Side-chain changes in a minibinder against a DUF7674 domain-containing protein

Target, a DUF7674 domain-containing protein from Bacillota: MSKKSEEFFRIMLDFLPSAEDEYRESIEYYGEVLETIIIERVFMPKIIKLLSEEKNINLLESIFKYFEEVSTDKDVHLKSIFSTTVLEVLGNDRLILGTAQKYMGTKTIRLQIEADRALGRI

Starting binder, 66 residues: NEELVKKYEELMRAVHNAKIALEKAVAEAEKAGADPEAVKKLRFYVDKAIEGGYKVLSAMMEEIES

Co-folded model of the target and the binder:
């Protein structure tokens, strides 16, 4: 796991403190950090819930502001993981994606289009 | 370099489809009432395989960007 990936998980846990137990349990169970599994099964359900309810706008804005930083990061591994997990999951549901796009910056929107195109969705 | 990008996109779709199929297989075994310990072991190895596929994708993208 790269230094940028470790930073990503730390920041996500700061945004989503309710995920701390699940994060720790995943590492204990698998004996290692499975980056894609944690992002898709621990973080993304909570982000999808935030998007579906839109009750904590400030948190959503903060999360997607950080996602814009990730989208512009020079670390190729981090961007690849972000695209193939976060953006893959956000692209699964048209309504969720539509809501998420309200918070996305320009670089994240571009990566979302690229991810969806690569997967044959558009 | 264009050929590598095309291979990456093909691999990305293949890894994604394999993940969906593997996750579905685990869910079907669970729904069918398979032994809970067997389902747990299956999920363990399935999850490691999925992670391995995405690690290969990341390594391939690093090669493209190099």
């Amino acid at each position: 796991m790269s230094k940028k990936s470790e930073e990503f998980f730390r920041i996500m846990l700061d945004f989503l403190p309710s995920a701390e137990d699940e994060y720790r349990e995943s590492i204990e169970y698998y004996g290692e950090v499975l980056e894609t599994i944690i992002i898709e099964r621990v973080f993304m359900p909570k982000i999808i819930k935030l998007l579906s309810e839109e009750k904590n706008i400030n948190l959503l804005e903060s999360i997607f502001k950080y996602f814009e930083e990730v989208s512009t990061d020079k670390d190729v591994h981090l961007k690849s993981i972000f695209s193939t997990t976060v953006l893959e999951v956000l692209g699964n549901d048209r309504l969720i994606l539509g809501t998420a796009q309200k918070y996305m910056g320009t670089k994240t929107i571009r990566l979302q289009i690229e991810a969806d195109r690569a997967l044959g969705r558009i | 370099n264009e050929e590598l990008v095309k291979k990456y996109e093909e691999l990305m779709r293949a890894v994604h489809n394999a993940k969906i199929a593997l996750e579905k297989a685990v869910a079907e075994a669970e729904k069918a009432g398979a032994d809970p310990e067997a389902v747990k072991k299956l999920r363990f190895y399935v999850d490691k395989a999925i992670e391995g596929g995405y690690k290969v994708l990341s390594a391939m993208m690093e090669e493209i960007e190099s």

The site is mostly helical. The binder's first helix faces target Glu40, Arg41, Glu88, Ala118 and Leu119. Its second runs from target Tyr29 and Tyr30, past the stretch from Glu32 to Ile37, to Thr84, His77 and Val76. All structures and binding effects here come from computation rather than measurement. Each round alters the running best, initially the starting binder, and is compared with it.

Round 1 makes Phe44Tyr in the second helix, where the phenylalanine rests against target Tyr29 and Tyr30. Predicted affinity is essentially unchanged, and the running best stands. Tyrosine touches the same rings, and its hydroxyl apparently adds nothing.

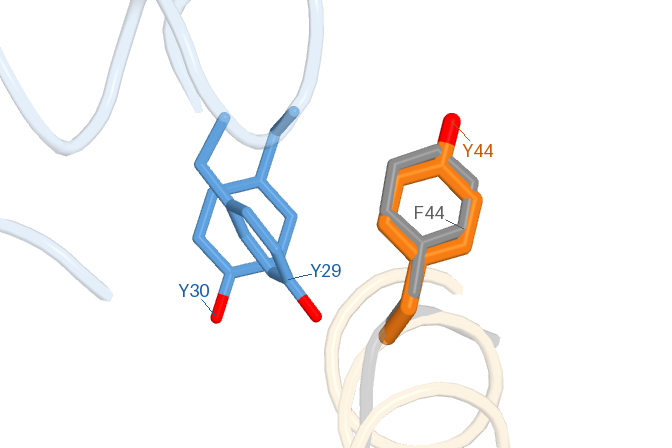
Phe44Tyr beside target Tyr29 and Tyr30, with the old side chain gray, the new one orange and target residues blue. In every panel, a dashed line is a polar contact in that particular model; some don't hold up in repeat predictions, and the text doesn't count them.

Round 2 tests Glu51Ile, also in the second helix. The glutamate lies along target Leu34, Glu35 and Thr36, hydrogen bonding to the backbone of the latter two and to the Thr36 side chain, despite the like charge of Glu35. Predicted affinity falls sharply. Isoleucine still touches Leu34 and Thr36 but cannot hydrogen bond through its side chain, which probably costs more than removing the repulsion saves.

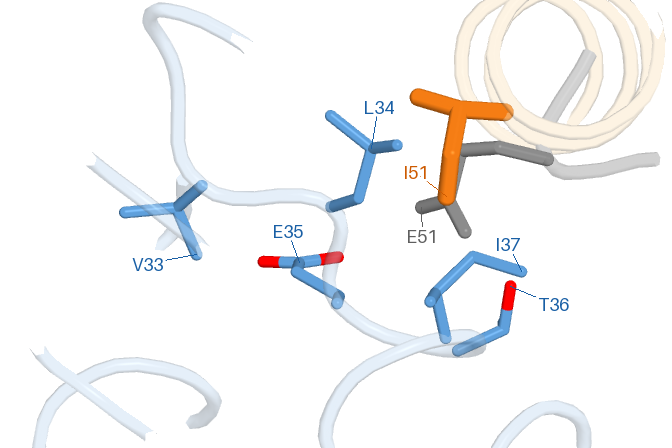
Glu51Ile with target Val33 to Ile37.

Round 3 introduces Asp47Glu. This second-helix aspartate hydrogen bonds to target Tyr30, contacts Ile37 and forms a salt bridge with Arg41. The result is a large predicted loss. Glutamate keeps all these interactions, so the contacts do not explain it; the longer chain may fit the space poorly.

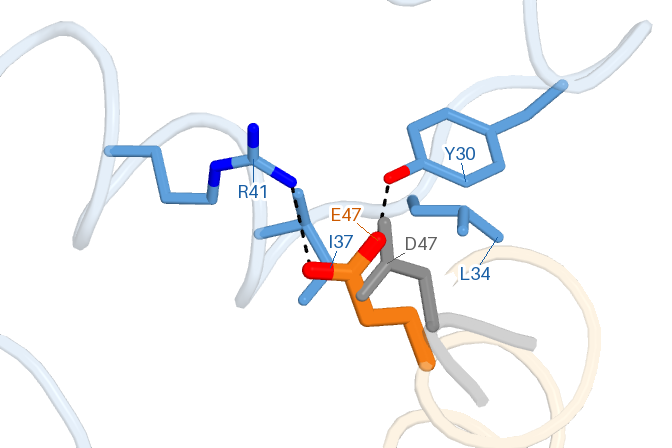
Asp47Glu with target Tyr30, Leu34, Ile37 and Arg41.

Round 4 combines Met12His + Phe44Ile + Asp47Leu. Met12, in the first helix, touches target Leu119, while Phe44 and Asp47 meet the target around Tyr30. This design is expected to be a much weaker binder. His12 adds contact with target Thr84 and a hydrogen bond to Glu88, and Ile44 still meets both tyrosines. Leu47 gives up the aspartate's hydrogen bond and salt bridge, a possible cost that cannot be separated from the other changes.

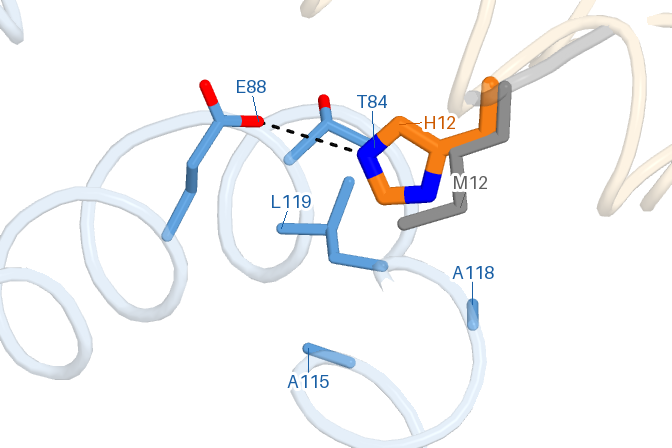
Met12His with target Thr84, Glu88, Ala115, Ala118 and Leu119.

Round 5 makes Ile50Asn, at a second-helix residue that only grazes target Thr36 and Ile37. The predicted effect is strongly negative. Asparagine hydrogen bonds to target Thr36 and Glu40, but the binder moves: its Phe44 leaves both tyrosines and its Asp47 loses the bond to target Tyr30. The new bonds seem to come at the expense of a better overall fit.

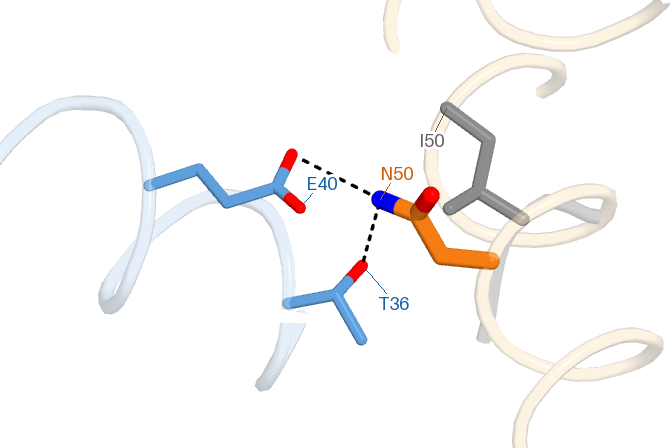
Ile50Asn with target Thr36 and Glu40, the old binder superimposed on the new pose.

Round 6 tries Glu51Leu, replacing the glutamate bonded to target Glu35 and Thr36. The change is expected to hurt greatly. Leucine touches only target Glu32 and Leu34. As with isoleucine, a hydrocarbon side chain likely suits these polar backbone groups poorly.

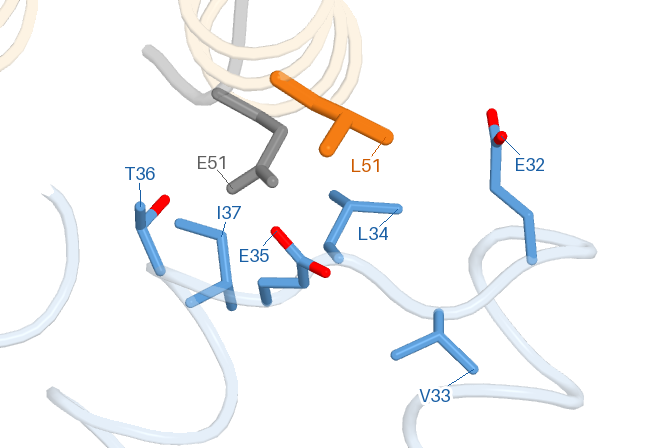
Glu51Leu with target Glu32 to Ile37.

Round 7 joins His16Arg + Ala59Pro + Glu62Lys. His16, in the first helix, hydrogen bonds to target Glu88 and touches Leu119. In the second helix, Ala59 has no lasting target contact and Glu62 lies against target Val76. Predicted affinity falls steeply. Arg16 forms a salt bridge with Glu88, Lys62 leaves Val76, and Pro59 stays clear of the target. Proline tends to disrupt helices and is a plausible cause, though it is not tested alone.

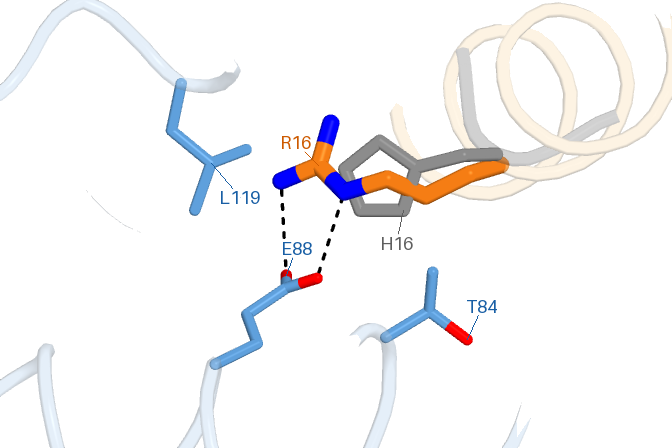
His16Arg with target Thr84, Glu88 and Leu119, the old binder superimposed on the new pose.

Round 8 applies Ile50Leu + Glu51Asp + Ser58Asp. Ile50 and Glu51 sit by target Thr36, and Ser58, further along the second helix, hydrogen bonds to target His77. The predicted effect is negative. Leu50 makes no lasting contact, and Asp58 touches His77 without bonding to it. Asp51 keeps the bond to the target Glu35 backbone but loses Thr36, perhaps for lack of reach. Any of these could contribute.

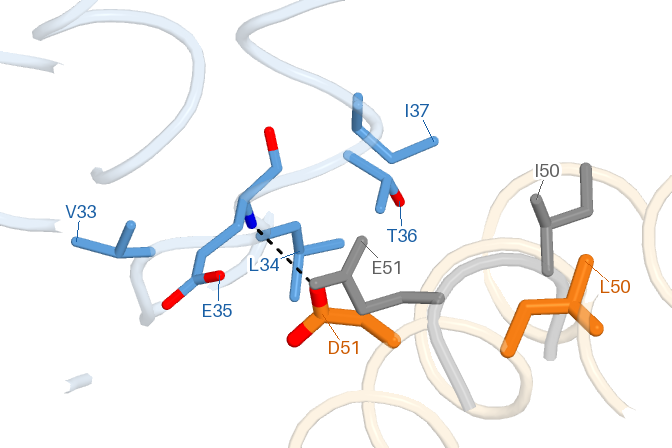
Glu51Asp and Ile50Leu with target Val33 to Ile37.

Round 9 makes Met12Ile + His16Phe + Phe44Val. Met12 and His16 both touch target Leu119, His16 also bonds to Glu88, and Phe44 meets the tyrosine pair. Predicted affinity rises, and this design becomes the running best. Phe16 lies against target Glu88 and Leu119 without the hydrogen bond, Ile12 just brushes Ala118 and Leu119, and Val44 retains both tyrosines. Binder Arg43 and Lys48 gain contact with target Tyr29 and Leu34, respectively. A less polar ring beside Leu119 may help, but the credit belongs to the set.

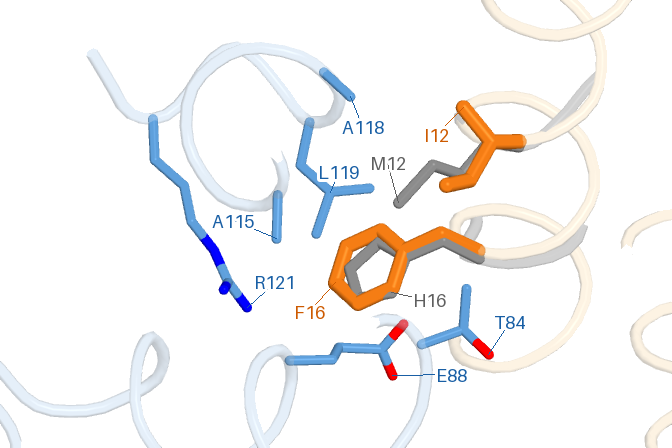
His16Phe and Met12Ile with target Thr84, Glu88, Ala115, Ala118, Leu119 and Arg121.

Round 10 tests Asp47Val, at the aspartate that links target Tyr30 and Arg41. A large predicted loss follows. Valine touches target Leu34 and Ile37 instead, and the binder repositions, breaking the salt bridges from its Lys19 to target Glu88 and from its Glu23 to target Arg41. The short, branched side chain may be unable to hold the original seating.

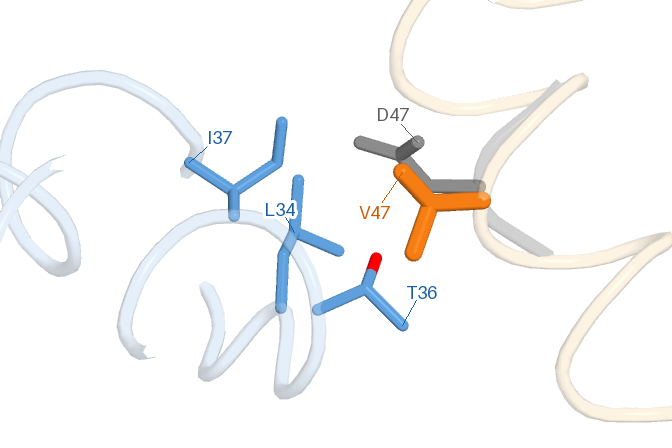
Asp47Val with target Leu34, Thr36 and Ile37, the old binder superimposed on the new pose.

Round 11 combines Ile12Leu + Asp47Leu + Glu65Ser. Ile12 skims target Ala118 and Leu119, Asp47 bonds to Tyr30 and Arg41, and Glu65, near the binder's end, touches Val76. Predicted affinity holds about level, so the round 9 design stays. Leu12 sits more firmly on Ala118 and Leu119, Leu47 lies against Ile37 and Arg41, and Ser65 keeps Val76. The salt bridge at 47 thus appears dispensable here, possibly because better packing at 12 offsets its loss.

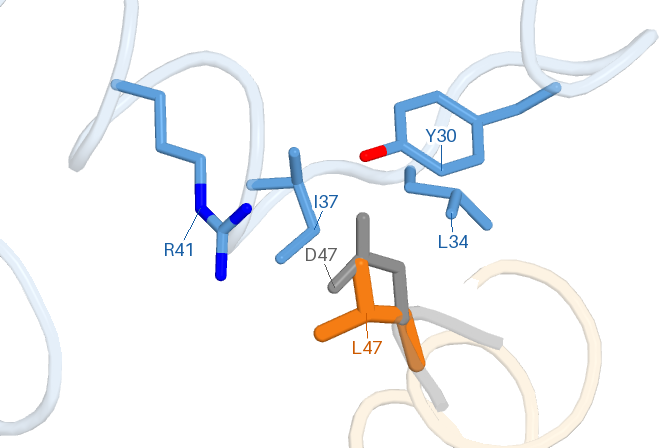
Asp47Leu with target Tyr30, Leu34, Ile37 and Arg41.

Round 12 introduces Ile12Tyr, where isoleucine makes only glancing contact with target Ala118 and Leu119. The change is expected to help and is carried into the running best. Tyrosine spans target Thr84, Glu88, Ala118 and Leu119 and hydrogen bonds to Glu88. Its ring probably fills space that isoleucine leaves open, while its hydroxyl suits the neighboring carboxylate.

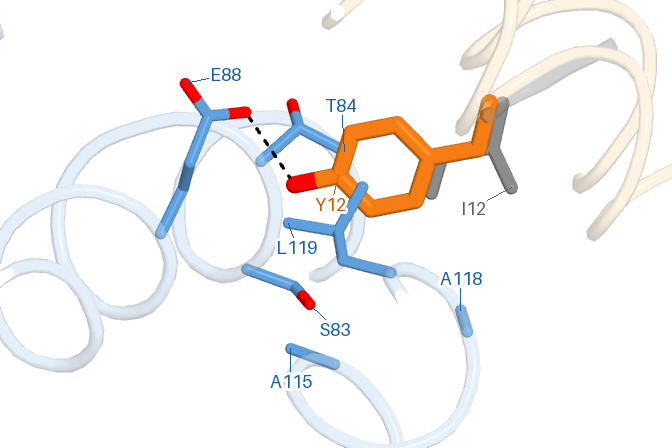
Ile12Tyr with target Ser83, Thr84, Glu88, Ala115, Ala118 and Leu119.

Round 13 applies Lys48Val + Glu51Leu + Tyr54Asn along the second helix. Lys48 forms a salt bridge with target Glu32 and bonds to the Tyr30 backbone. Glu51 now bonds to the target backbone from Glu35 to Ile37, and Tyr54 covers target Thr36 and Thr84 and bonds to Glu88. Predicted affinity falls a long way. Val48 and Leu51 touch only target Leu34, Asn54 bonds to Ser80 and Thr84 instead, and binder Tyr12 loses Glu88. Glu51Leu alone gives a large predicted loss in round 6, so it may account for much of this.

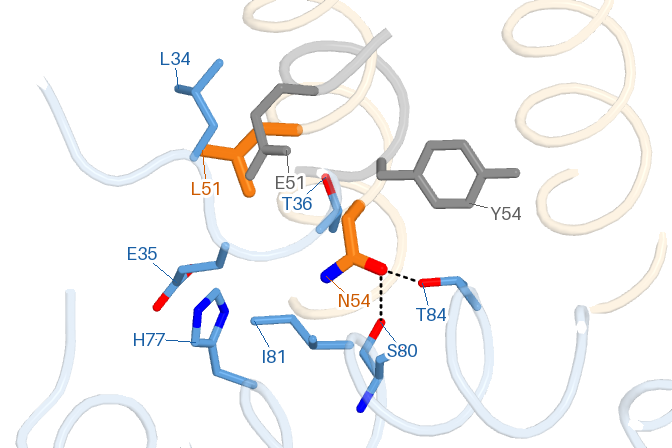
Tyr54Asn and Glu51Leu with target Leu34, Glu35, Thr36, His77, Ser80, Ile81 and Thr84.

Round 14 makes Glu9Lys + Arg43Leu + Glu51Lys. Glu9, in the first helix, touches target Ala118. Arg43, in the second, touches target Tyr29 near the like-charged Arg41, and Glu51 lies beside target Glu35. The design is expected to be a weaker binder. Lys9 loses contact, Leu43 meets target Tyr30, and Lys51 touches Glu35 without a salt bridge. The binder also moves, taking its Tyr12 off target Thr84 and Glu88. Removing the like-charge pairs seemingly fails to repay the lost hydrogen bonds.

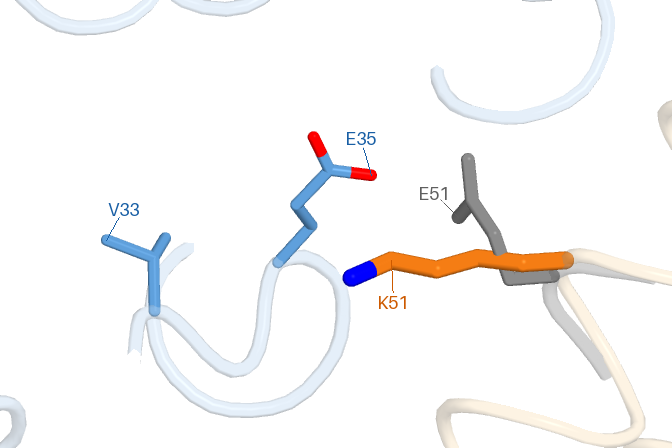
Glu51Lys with target Val33 and Glu35, the old binder superimposed on the new pose.

Round 15 tries Glu9Asn + Lys19Leu + Asp47Glu. Glu9 touches target Ala118, Lys19 in the first helix forms salt bridges with target Glu40 and Glu88, and Asp47 pairs with target Arg41. The predicted effect is heavily negative. Asn9 loses contact and Leu19 touches only target Thr84. The binder slides, and Glu47 takes up the bonds to target Glu35 and Thr36 that Glu51 makes in the running best. Lysine's missing charge may matter, although Asp47Glu alone gives a large predicted loss in round 3.

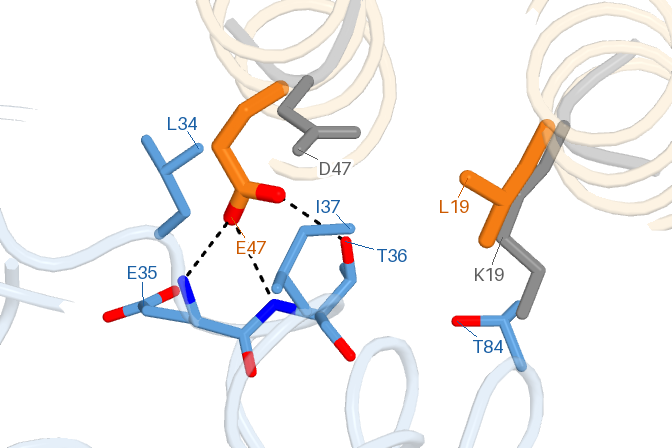
Asp47Glu and Lys19Leu with target Leu34 to Ile37 and Thr84, the old binder superimposed on the new pose.

Round 16 joins Glu51Ser + Leu57Ala + Ser58Asn. Glu51 bonds to the target backbone around Thr36, Leu57 in the same helix grazes target Ser80, and Ser58 bonds to target His77. There is no clear predicted gain or loss, and the round 12 design stays. Ser51 touches only target Leu34, and Ala57 has no lasting contact. Asn58 hydrogen bonds to target Ser80 and Thr84, while binder Glu62 picks up His77. These bonds may compensate for those lost at 51, or small, polar serine may be easier to accommodate than the earlier replacements.

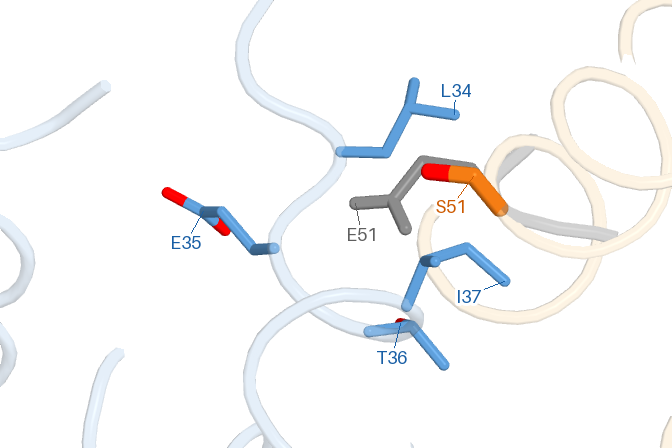
Glu51Ser with target Leu34 to Ile37.

Round 17 tests Val44Ile, at the residue facing target Tyr29 and Tyr30. Predicted affinity scarcely moves, and valine is retained. Isoleucine meets the same rings, suggesting that this spot accepts hydrophobic side chains of various sizes.

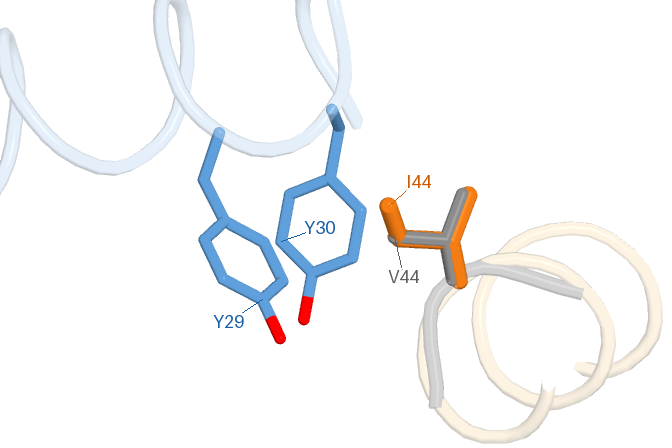
Val44Ile with target Tyr29 and Tyr30.

Round 18 makes Ser58Ala, at the serine hydrogen bonded to target His77. The predicted effect is about neutral, leaving the running best in place. Alanine touches target Ile81, and binder Glu62 bonds to His77, which may make up for the missing hydroxyl.

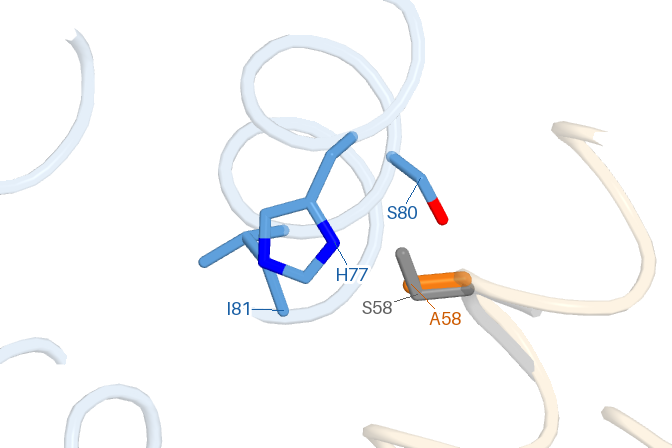
Ser58Ala with target His77, Ser80 and Ile81.

The best design overall is that of round 12, which differs from the start by Met12Tyr + His16Phe + Phe44Val. Its interface is modelled with confidence, and it is expected to be a much stronger binder than the starting design.

Final sequence: NEELVKKYEELYRAVFNAKIALEKAVAEAEKAGADPEAVKKLRVYVDKAIEGGYKVLSAMMEEIES

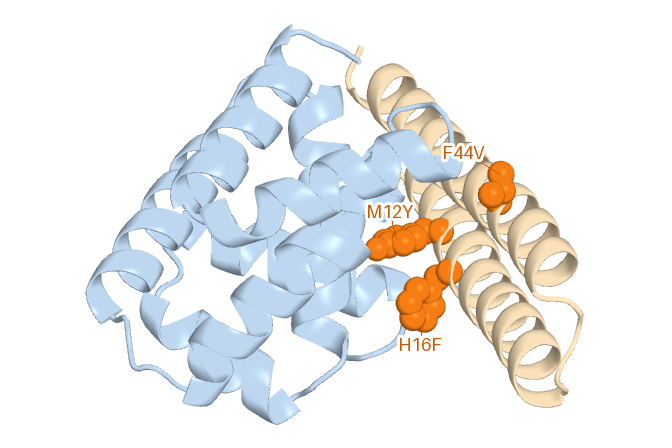
The final complex, with the target pale blue, the binder pale orange and side chains that differ from the start as orange spheres.

Against this target, the predictions favor aromatic side chains on the first helix, facing target Glu88 and Leu119. The clearest case is tyrosine at binder position 12, which both fills the space and bonds to Glu88. Phenylalanine at 16 accompanies a predicted gain but is never tested alone. Position 44 accepts aromatic or branched hydrophobic residues against target Tyr29 and Tyr30, and 58 tolerates alanine.

In the middle of the second helix, the predictions favor keeping Asp47 between target Tyr30 and Arg41, Ile50 beside target Thr36, and Glu51 against the target backbone from Glu35 to Ile37. Leucine at 47 and serine at 51 break even only alongside other changes. Binder Lys19, Lys48 and Tyr54 supply polar links to target glutamates and seem worth keeping, though they are altered only in combinations. The changes to avoid are glutamate or valine at 47, asparagine at 50, leucine or isoleucine at 51, and probably proline within the helix. New hydrogen bonds bring no predicted gain in the rounds where the binder also slips from its seat.